The target is a peptidase from the Parcubacteria group.

Target sequence: MTKYVLHGGFTSPKNEWNRTFYEEIGRDVPDGGTVLLCYFASQDDDNSGRVEQDSANLREQSHGKKFNFLVATKEDFVAQLAQSDAVYFRGGSTEKLLTAFRSYPNLKSLLEGKTVAGSSAGAYMLSTFCAAHSTSEAREGLGILPLRLICHSESAELPPSVQSVAELQKLDKNLELVVLKDFAWKVLRI

Starting binder sequence: MLSIKEQYEAILKFLRKNADDDDVLRIVREKFPEAMKELSETEGFPKPNDPEDLVFAVKKRLEKL

This is the structural model for those sequences.
């Protein structure tokens, strides 16, 4: 059983929704367990600020557990994931994430038994189909989760494109449509 | 000439339309160098790595202007 934690976007603000998101990522990680932080969606190679922010948020919500943190690199990802109890795919560029992992046909099996969190683009990558921000077309995710996903739903700042949402709503209606506003998150166990 | 506040508001509008662009942060720095310099000099400013981080930082700065 793998636990997926999907977040609609905007994880930096301090609020109750985000507090509980970071708490949920850490909930099933054991004392002394390892959380892998993946920033492949980032537009910058220097992710030290994100590492500090996310690790602090996870520690603050650990309920006294001590976590070890790894920062993903493309060279070591599989080995890093194998030694981790949870992985967090932080958002940014959906296309960068898909490009990074398109060559990993075993990614779903590598994730088995772990907590897998994704925010915005990170959640989109895990879906079968997802909305887009700037394009008129829905995107195809990696198909790890059998669902259609909309993040940033009704966002004042970063809404998905109306056209991509409309297309997504017509695609493969047998797949559950999951709609997440900014800060909202959902747990799936499969 | 846009004031710093108006530049921040223009940044938010630009991001609303262009967040999927892999170069969007570079383009914002090129289009709004004065505002981005002012933002980078703000105490506690985390360097943004994606549009969400930049939106958060700009909105936080606007609350103080």
């Amino acid at each position: 059983m793998t636990k997926y934690v999907l977040h609609g976007g905007f994880t930096s603000p301090k609020n109750e929704w985000n507090r509980t998101f970071y708490e949920e990522i850490g909930r099933d990680v054991p004392d002394g367990g390892t959380v892998l932080l993946c920033y492949f969606a980032s537009q910058d190679d220097d992710n030290s600020g994100r590492v500090e922010q996310d690790s602090a948020n996870l520690r603050e919500q650990s309920h006294g557990k001590k976590f070890n943190f790894l920062v993903a690199t493309k060279e070591d990802f599989v080995a890093q994931l194998a030694q981790s109890d949870a992985v967090y795919f932080r958002g940014g560029s959906t296309e960068k994430l898909l490009t990074a992992f398109r060559s990993y046909p075993n990614l779903k099996s590598l994730l088995e038994g772990k907590t897998v969190a994704g925010s915005s683009a990170g959640a989109y990558m895990l879906s079968t189909f997802c909305a887009a921000h700037s394009t008129s077309e829905a995107r195809e995710g990696l198909g790890i989760l059998p669902l259609r996903l909309i993040c940033h739903s009704e966002s004042a700042e970063l809404p998905p494109s109306v056209q991509s949402v409309a297309e997504l709503q017509k695609l493969d209606k047998n797949l559950e449509l999951v709609v997440l506003k900014d800060f909202a998150w959902k747990v799936l166990r499969i | 000439m846009l004031s710093i506040k108006e530049q921040y508001e223009a940044i938010l509008k630009f991001l609303r339309k262009n967040a999927d662009d892999d170069d969007v942060l570079r383009i914002v720095r090129e289009k709004f160098p004065e505002a981005m310099k002012e933002l980078s000099e703000t105490e506690g400013f985390p360097k943004p790595n994606d549009p969400e981080d930049l939106v958060f930082a700009v909105k936080k700065r606007l609350e103080k202007l």

Every structure here, and every gain, loss or tie in binding, is a computational estimate rather than a measurement.

## Candidate 1

The starting binder is the first reference. Its loop residue D22 hydrogen-bonds to target S93 and rests against target K96. Is D22->P predicted to be good or bad for binding?

Neither, so the reference stays. Proline only grazes target Q43, S93 and K96. It cannot keep the side-chain hydrogen bond, which appears dispensable.

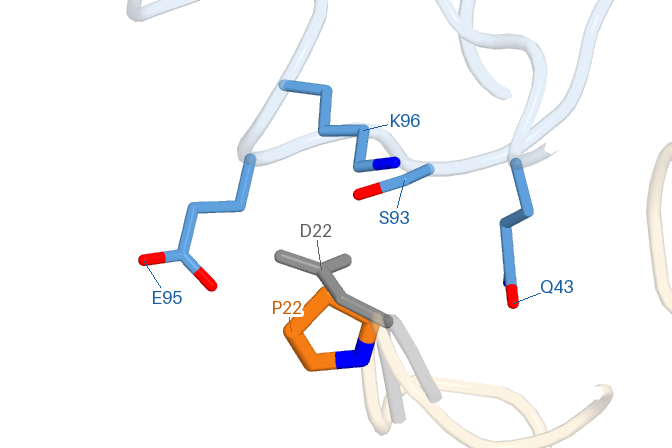
D22->P near target Q43, S93 and K96, with the old side chain gray, the new one orange and target residues blue. Dashes in these pictures mark polar contacts in a single prediction; some don't hold up in repeat predictions, and the text doesn't count them.

## Candidate 2

In the binder's loops, A19 touches target H133, while N49 hydrogen-bonds to target S42, Q43, D46 and N47. Suppose someone swapped in A19->T and N49->Y. Would that be a predicted upgrade?

No, a downgrade. Threonine adds contact with target L158. Tyrosine keeps the backbone bond to target Q43 and lies along target D46, N47, G49 and R50. Its bulk may suit this loop poorly, but either mutation could be responsible.

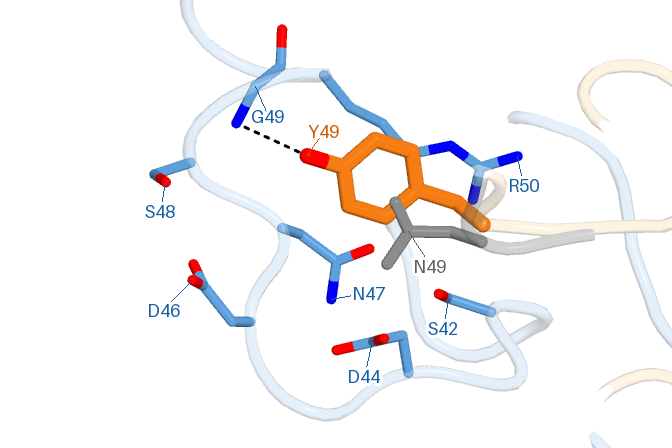
N49->Y beside target S42, D46, N47 and R50.

## Candidate 3

Binder E52, in helix 4, fits against target G9, F10 and H152, hydrogen-bonding to the F10 backbone and H152. State whether E52->D is computed to be favourable or unfavourable.

Unfavourable. Aspartate keeps both hydrogen bonds but no longer nestles against target G9 and H152, and binder R16 and A19 lose contacts with target H133. Shorter reach seems costly in this particular binder.

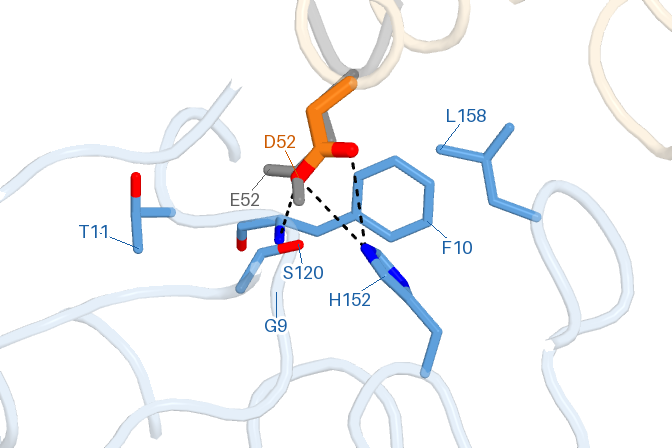
E52->D among target G9, F10 and H152.

## Candidate 4

Binder E52 still bonds to target F10 and H152. Would ordering E52->V give me a better predicted binder than I have now?

No, a much worse one, with no reliable placement on the target. Valine's short, branched side chain cannot hydrogen-bond, suggesting that this site needs a polar partner.

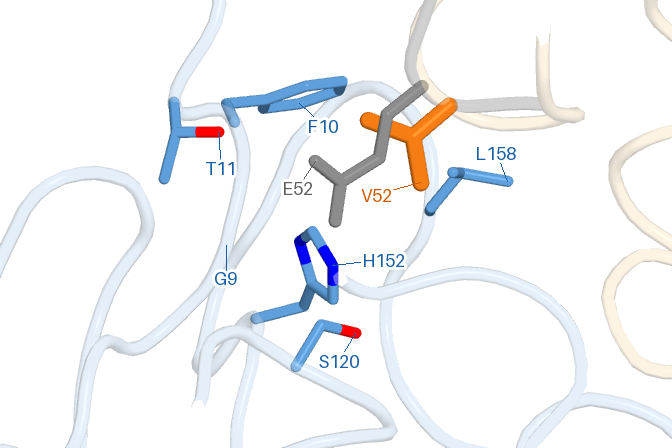
E52->V with target G9, F10 and H152.

## Candidate 5

Binder E34, in helix 3, has no lasting target contact. Does E34->D improve predicted recognition of the target?

No; recognition is essentially unaffected, and the reference stands. Aspartate keeps the charge and likewise stays clear of the interface.

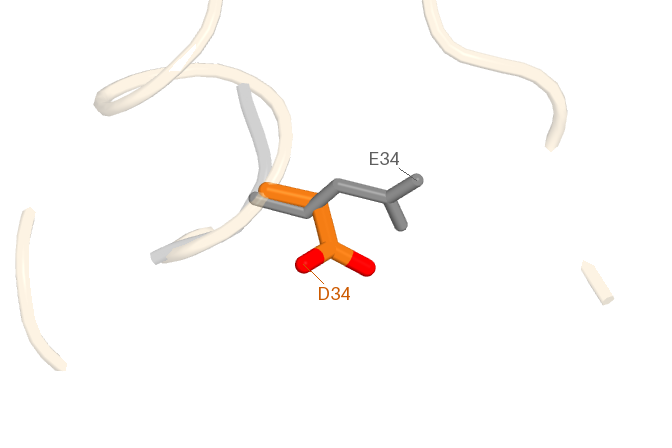
E34->D, with no target residue close enough to draw.

## Candidate 6

Binder L25, in helix 2, holds target Q43 through packing and a backbone hydrogen bond. Binder F56, in helix 4, covers target S12 and P13. Good or bad for predicted binding: L25->R with F56->Q?

Very bad. Arginine only brushes target Q43 and D44, while glutamine shifts to target F10. Two hydrophobic contacts give way to polar side chains, and binder K47 loses its salt bridge to target D44. Neither mutation can be singled out.

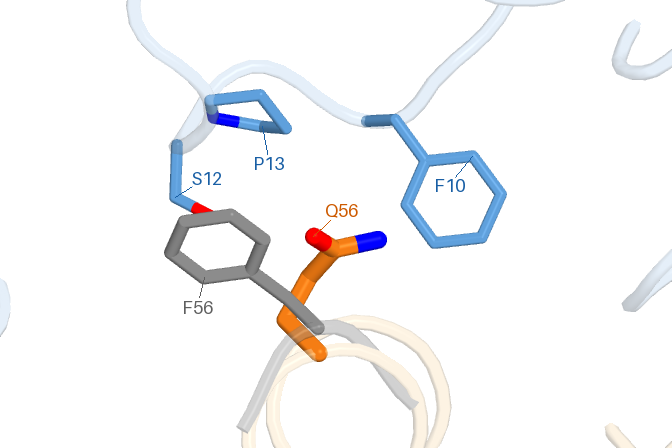
F56->Q near target F10, S12 and P13.

## Candidate 7

Binder D22 meets target S93 and K96, L25 holds target Q43, and N49 bonds to target S42, Q43, D46 and N47. Would swapping in D22->P, L25->I and N49->G be a predicted upgrade?

Yes, an upgrade, and all three enter the reference. Proline leans on target K96, isoleucine preserves the hold on target Q43, and glycine keeps only the backbone bond to it. Binder V24 adds another backbone bond to that glutamine, and binder R29 forms a salt bridge with target D44.

Glycine's flexibility may let the binder settle closer. D22->P alone was neutral, so the gain probably involves the other mutations, whose shares are unknown.

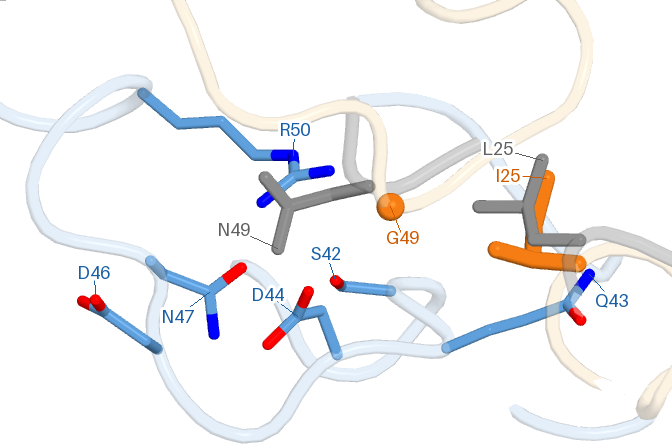
N49->G and L25->I around target S42, Q43, D44 and N47.

## Candidate 8

Binder loop residue N18 skims target S134, and R29, in helix 2, pairs with target D44. Is N18->L with R29->K expected to be favourable or unfavourable?

Unfavourable. Leucine remains peripheral, and lysine loses the salt bridge despite its positive charge. Arginine's reach and broad charged tip may matter, though binder K17, A19 and D20 also lose backbone bonds to target S134.

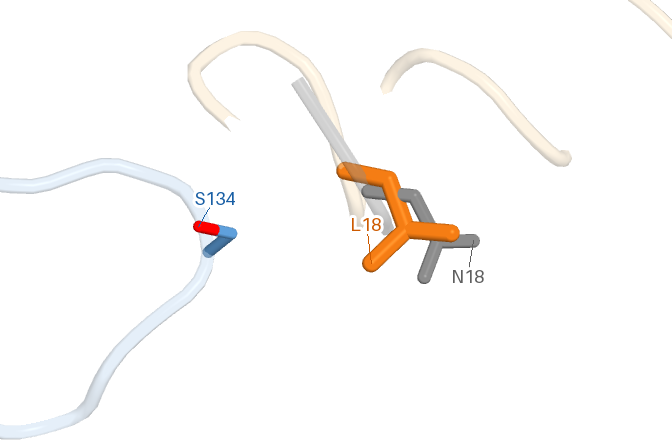
N18->L beside target S134.

## Candidate 9

Binder L12, in helix 1, just reaches target E157. Would ordering L12->A give me a better predicted binder?

No, an equivalent one, so L12 stays. Alanine makes no lasting contact, implying that leucine's glancing touch contributes little.

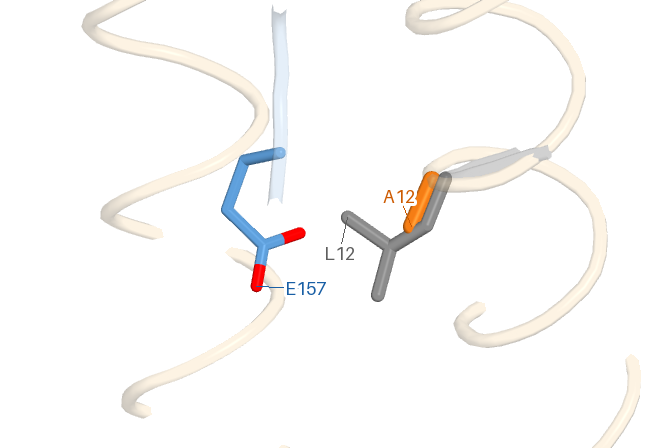
L12->A near target E157.

## Candidate 10

Binder K17, in helix 1, makes a backbone hydrogen bond to target S134, and loop residue D21 grazes target Q43. Do K17->R and D21->S improve modelled recognition?

No, recognition worsens. Serine gains a backbone bond to target Q43, but arginine only skims target H133 and S134. Binder A19 and D20 lose backbone bonds to target S134, and binder P22 leaves target K96. The pair may unsettle the loop's fit.

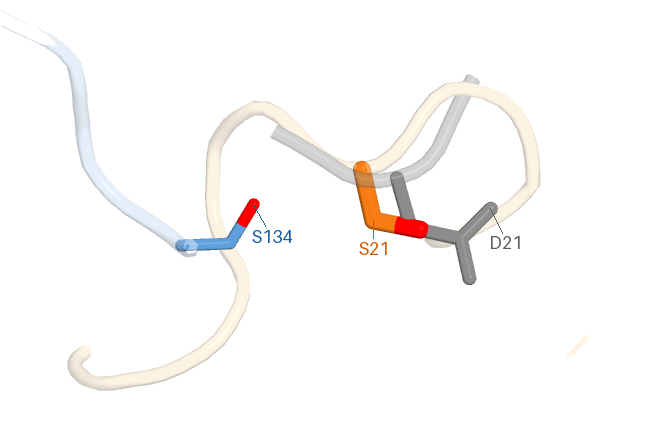
D21->S with target S134.

## Candidate 11

Binder loop residue D50 rests on target G92. Binder E52 lies against target G9, F10 and H152, bonding to the latter two and target S120. Good or bad for predicted binding: D50->S with E52->D?

Good, and both join the reference. Serine lightly touches target G91 and G92, aspartate keeps the packing and hydrogen bond at target F10, and binder D20 gains contacts with target A132 and S134.

E52->D alone hurt the starting binder, so context matters. Binder D50 had already lost its salt bridge to target R50, which may have made its charge expendable, but the contacts do not clearly explain the gain.

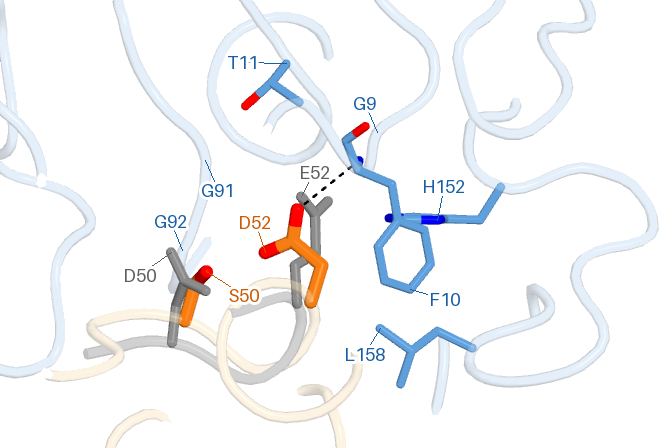
E52->D and D50->S near target F10, G91, G92 and H152.

## Candidate 12

Binder R16, in helix 1, bonds to the backbone of target A156 and lies on target P159. Binder V55, in helix 4, touches target F10, E157 and L158. Suppose someone swapped in R16->Q and V55->L. Is an upgrade expected?

No, a downgrade. Glutamine moves to target E157. Leucine keeps valine's partners, but binder P51 loses contact with target L158. Lost reach at 16 or crowding at 55 could be the cause.

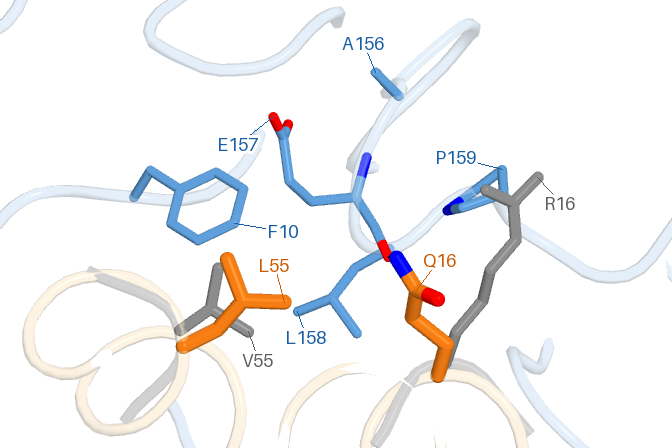
R16->Q and V55->L around target F10, A156, E157, L158 and P159.

## Candidate 13

Binder L15, in helix 1, brushes target L158, D52 bonds to target F10, and F56 covers target S12 and P13. State whether L15->I, D52->E and F56->N together are computed to be favourable or unfavourable.

Neither; they look neutral and are not kept. Isoleucine stays marginal, glutamate regains contact with target G9 and H152, and asparagine turns to target F10. Gains and losses may cancel, but an aromatic ring at 56 seems not to be indispensable.

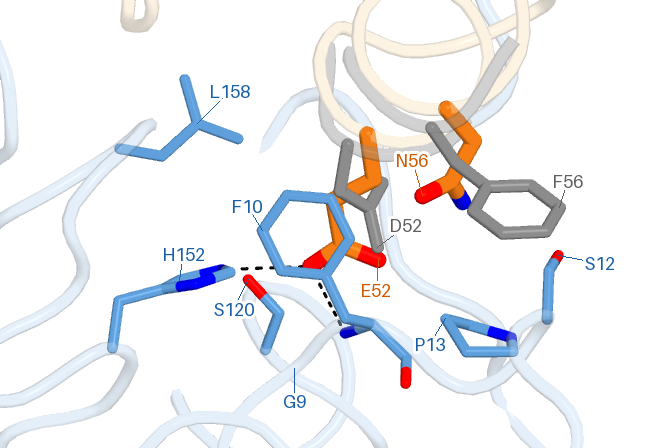
D52->E and F56->N near target G9, F10, S12, P13 and H152.

## Candidate 14

Binder A57, in helix 4, makes no consistent target contact. Would ordering A57->M get me a better predicted binder?

No, a comparable one, and A57 remains. Even the longer methionine finds no partner, probably because this position faces away from the target.

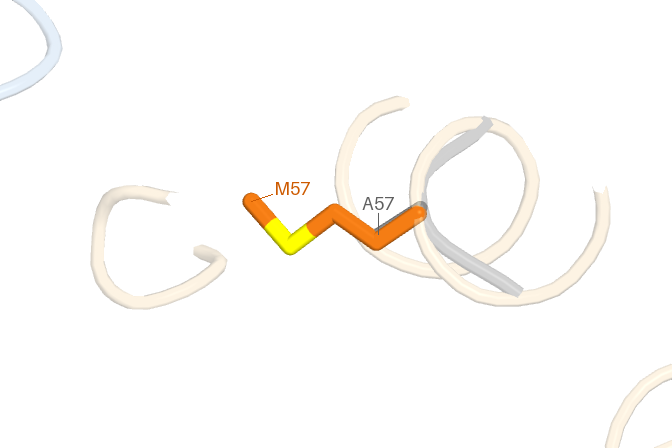
A57->M, with no target residue near enough to show.

## Candidate 15

Binder K17 grazes target S134, and F56 covers target S12 and P13. Binder loop residue D20 hydrogen-bonds to the backbone of target H133, S134 and T135 and forms a salt bridge with target R139. Do K17->M, D20->F and F56->Y improve predicted recognition?

No, recognition worsens sharply. Methionine has no lasting contact and tyrosine keeps the old packing, while phenylalanine at 20 only skims target H133 and S134. Binder V24 and I25 also lose their bonds to target Q43. Losing the carboxylate's network is the likeliest cause, although D20->F is not tested alone.

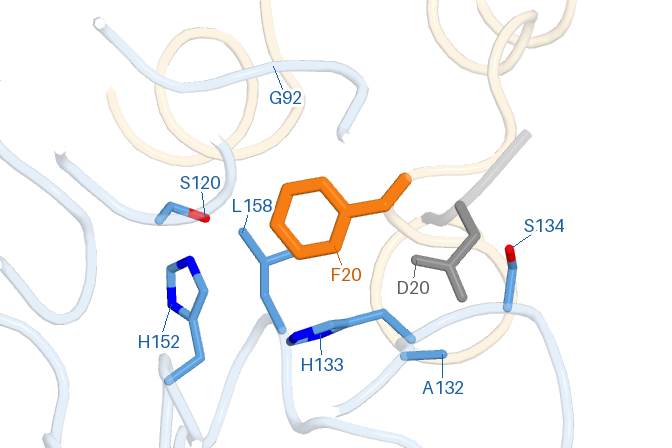
D20->F beside target A132, H133 and S134.

## Candidate 16

Binder N18 lightly touches target S134, and F56 sits on target S12 and P13. Good or bad for predicted binding: N18->D with F56->K?

Very bad. No trustworthy bound arrangement emerges, so contacts cannot explain the drop. Lysine may be ill suited to covering a proline, or the added acid may disturb a binder loop already rich in aspartate.

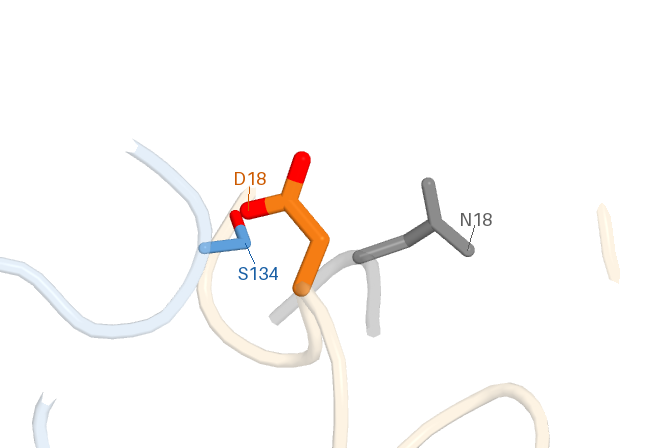
N18->D near target S134, with the variant laid onto the reference's pose.

## Candidate 17

Binder loop residue P46 only just reaches target G49. Would swapping in P46->M be a predicted upgrade?

Yes, an upgrade, and it becomes the reference. Methionine lies against target G49 and R50, its long, flexible side chain plausibly covering surface that proline could not. Binder D52 regains a hydrogen bond to target H152, and binder D53 trades its bond with target S12 for a salt bridge to target R50.

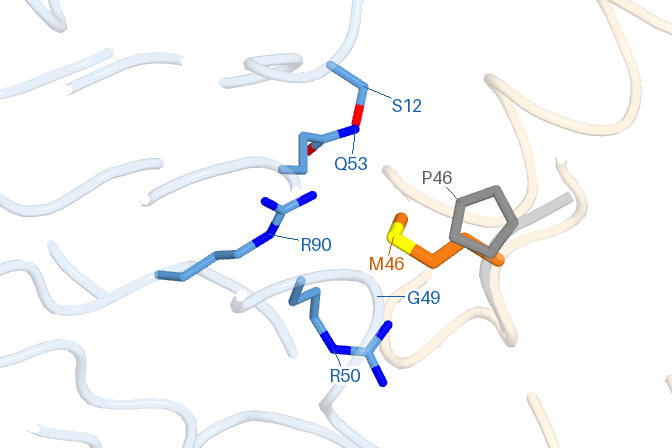
P46->M beside target G49, R50 and Q53.

## What the target wants

The best design is candidate 17, carrying D22->P, L25->I, P46->M, N49->G, D50->S and E52->D. It is predicted to bind far better than the start, with a confidently modelled interface.

Final binder sequence: MLSIKEQYEAILKFLRKNADDPDVIRIVREKFPEAMKELSETEGFMKPGSPDDLVFAVKKRLEKL

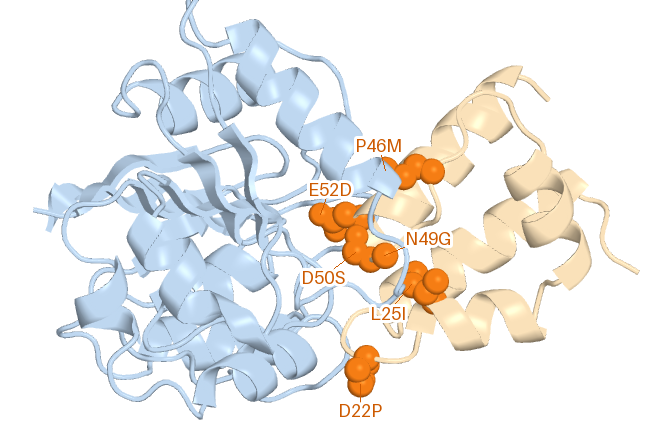
The final complex, with the target pale blue, the binder pale orange and side chains that differ from the start as orange spheres.

The predictions favor small acidic anchors on the binder: D20 for the target's H133 and S134 backbone, D52 for target F10 and H152, and D53 for target R50 and R90. Glutamate can also serve at 52, depending on context. Binder R29, K47 and K59 supply positive charge opposite target D44, D46 and E157.

Target Q43 takes backbone bonds from binder V24, I25 and G49, and the best design has small residues at 49 and 50. Binder packing comes from I25 on target Q43, M46 on target G49 and R50, V55 on target F10 and L158, F56 on target S12 and P13, and R16 on target P159.

The predictions argue most directly against valine at binder position 52. With less certainty, since these came in combinations, they discourage aromatics at 20 or 49, positive charge at 25 or 56, and replacing R16 or R29. The mutations tried at 12, 34 and 57 make little predicted difference.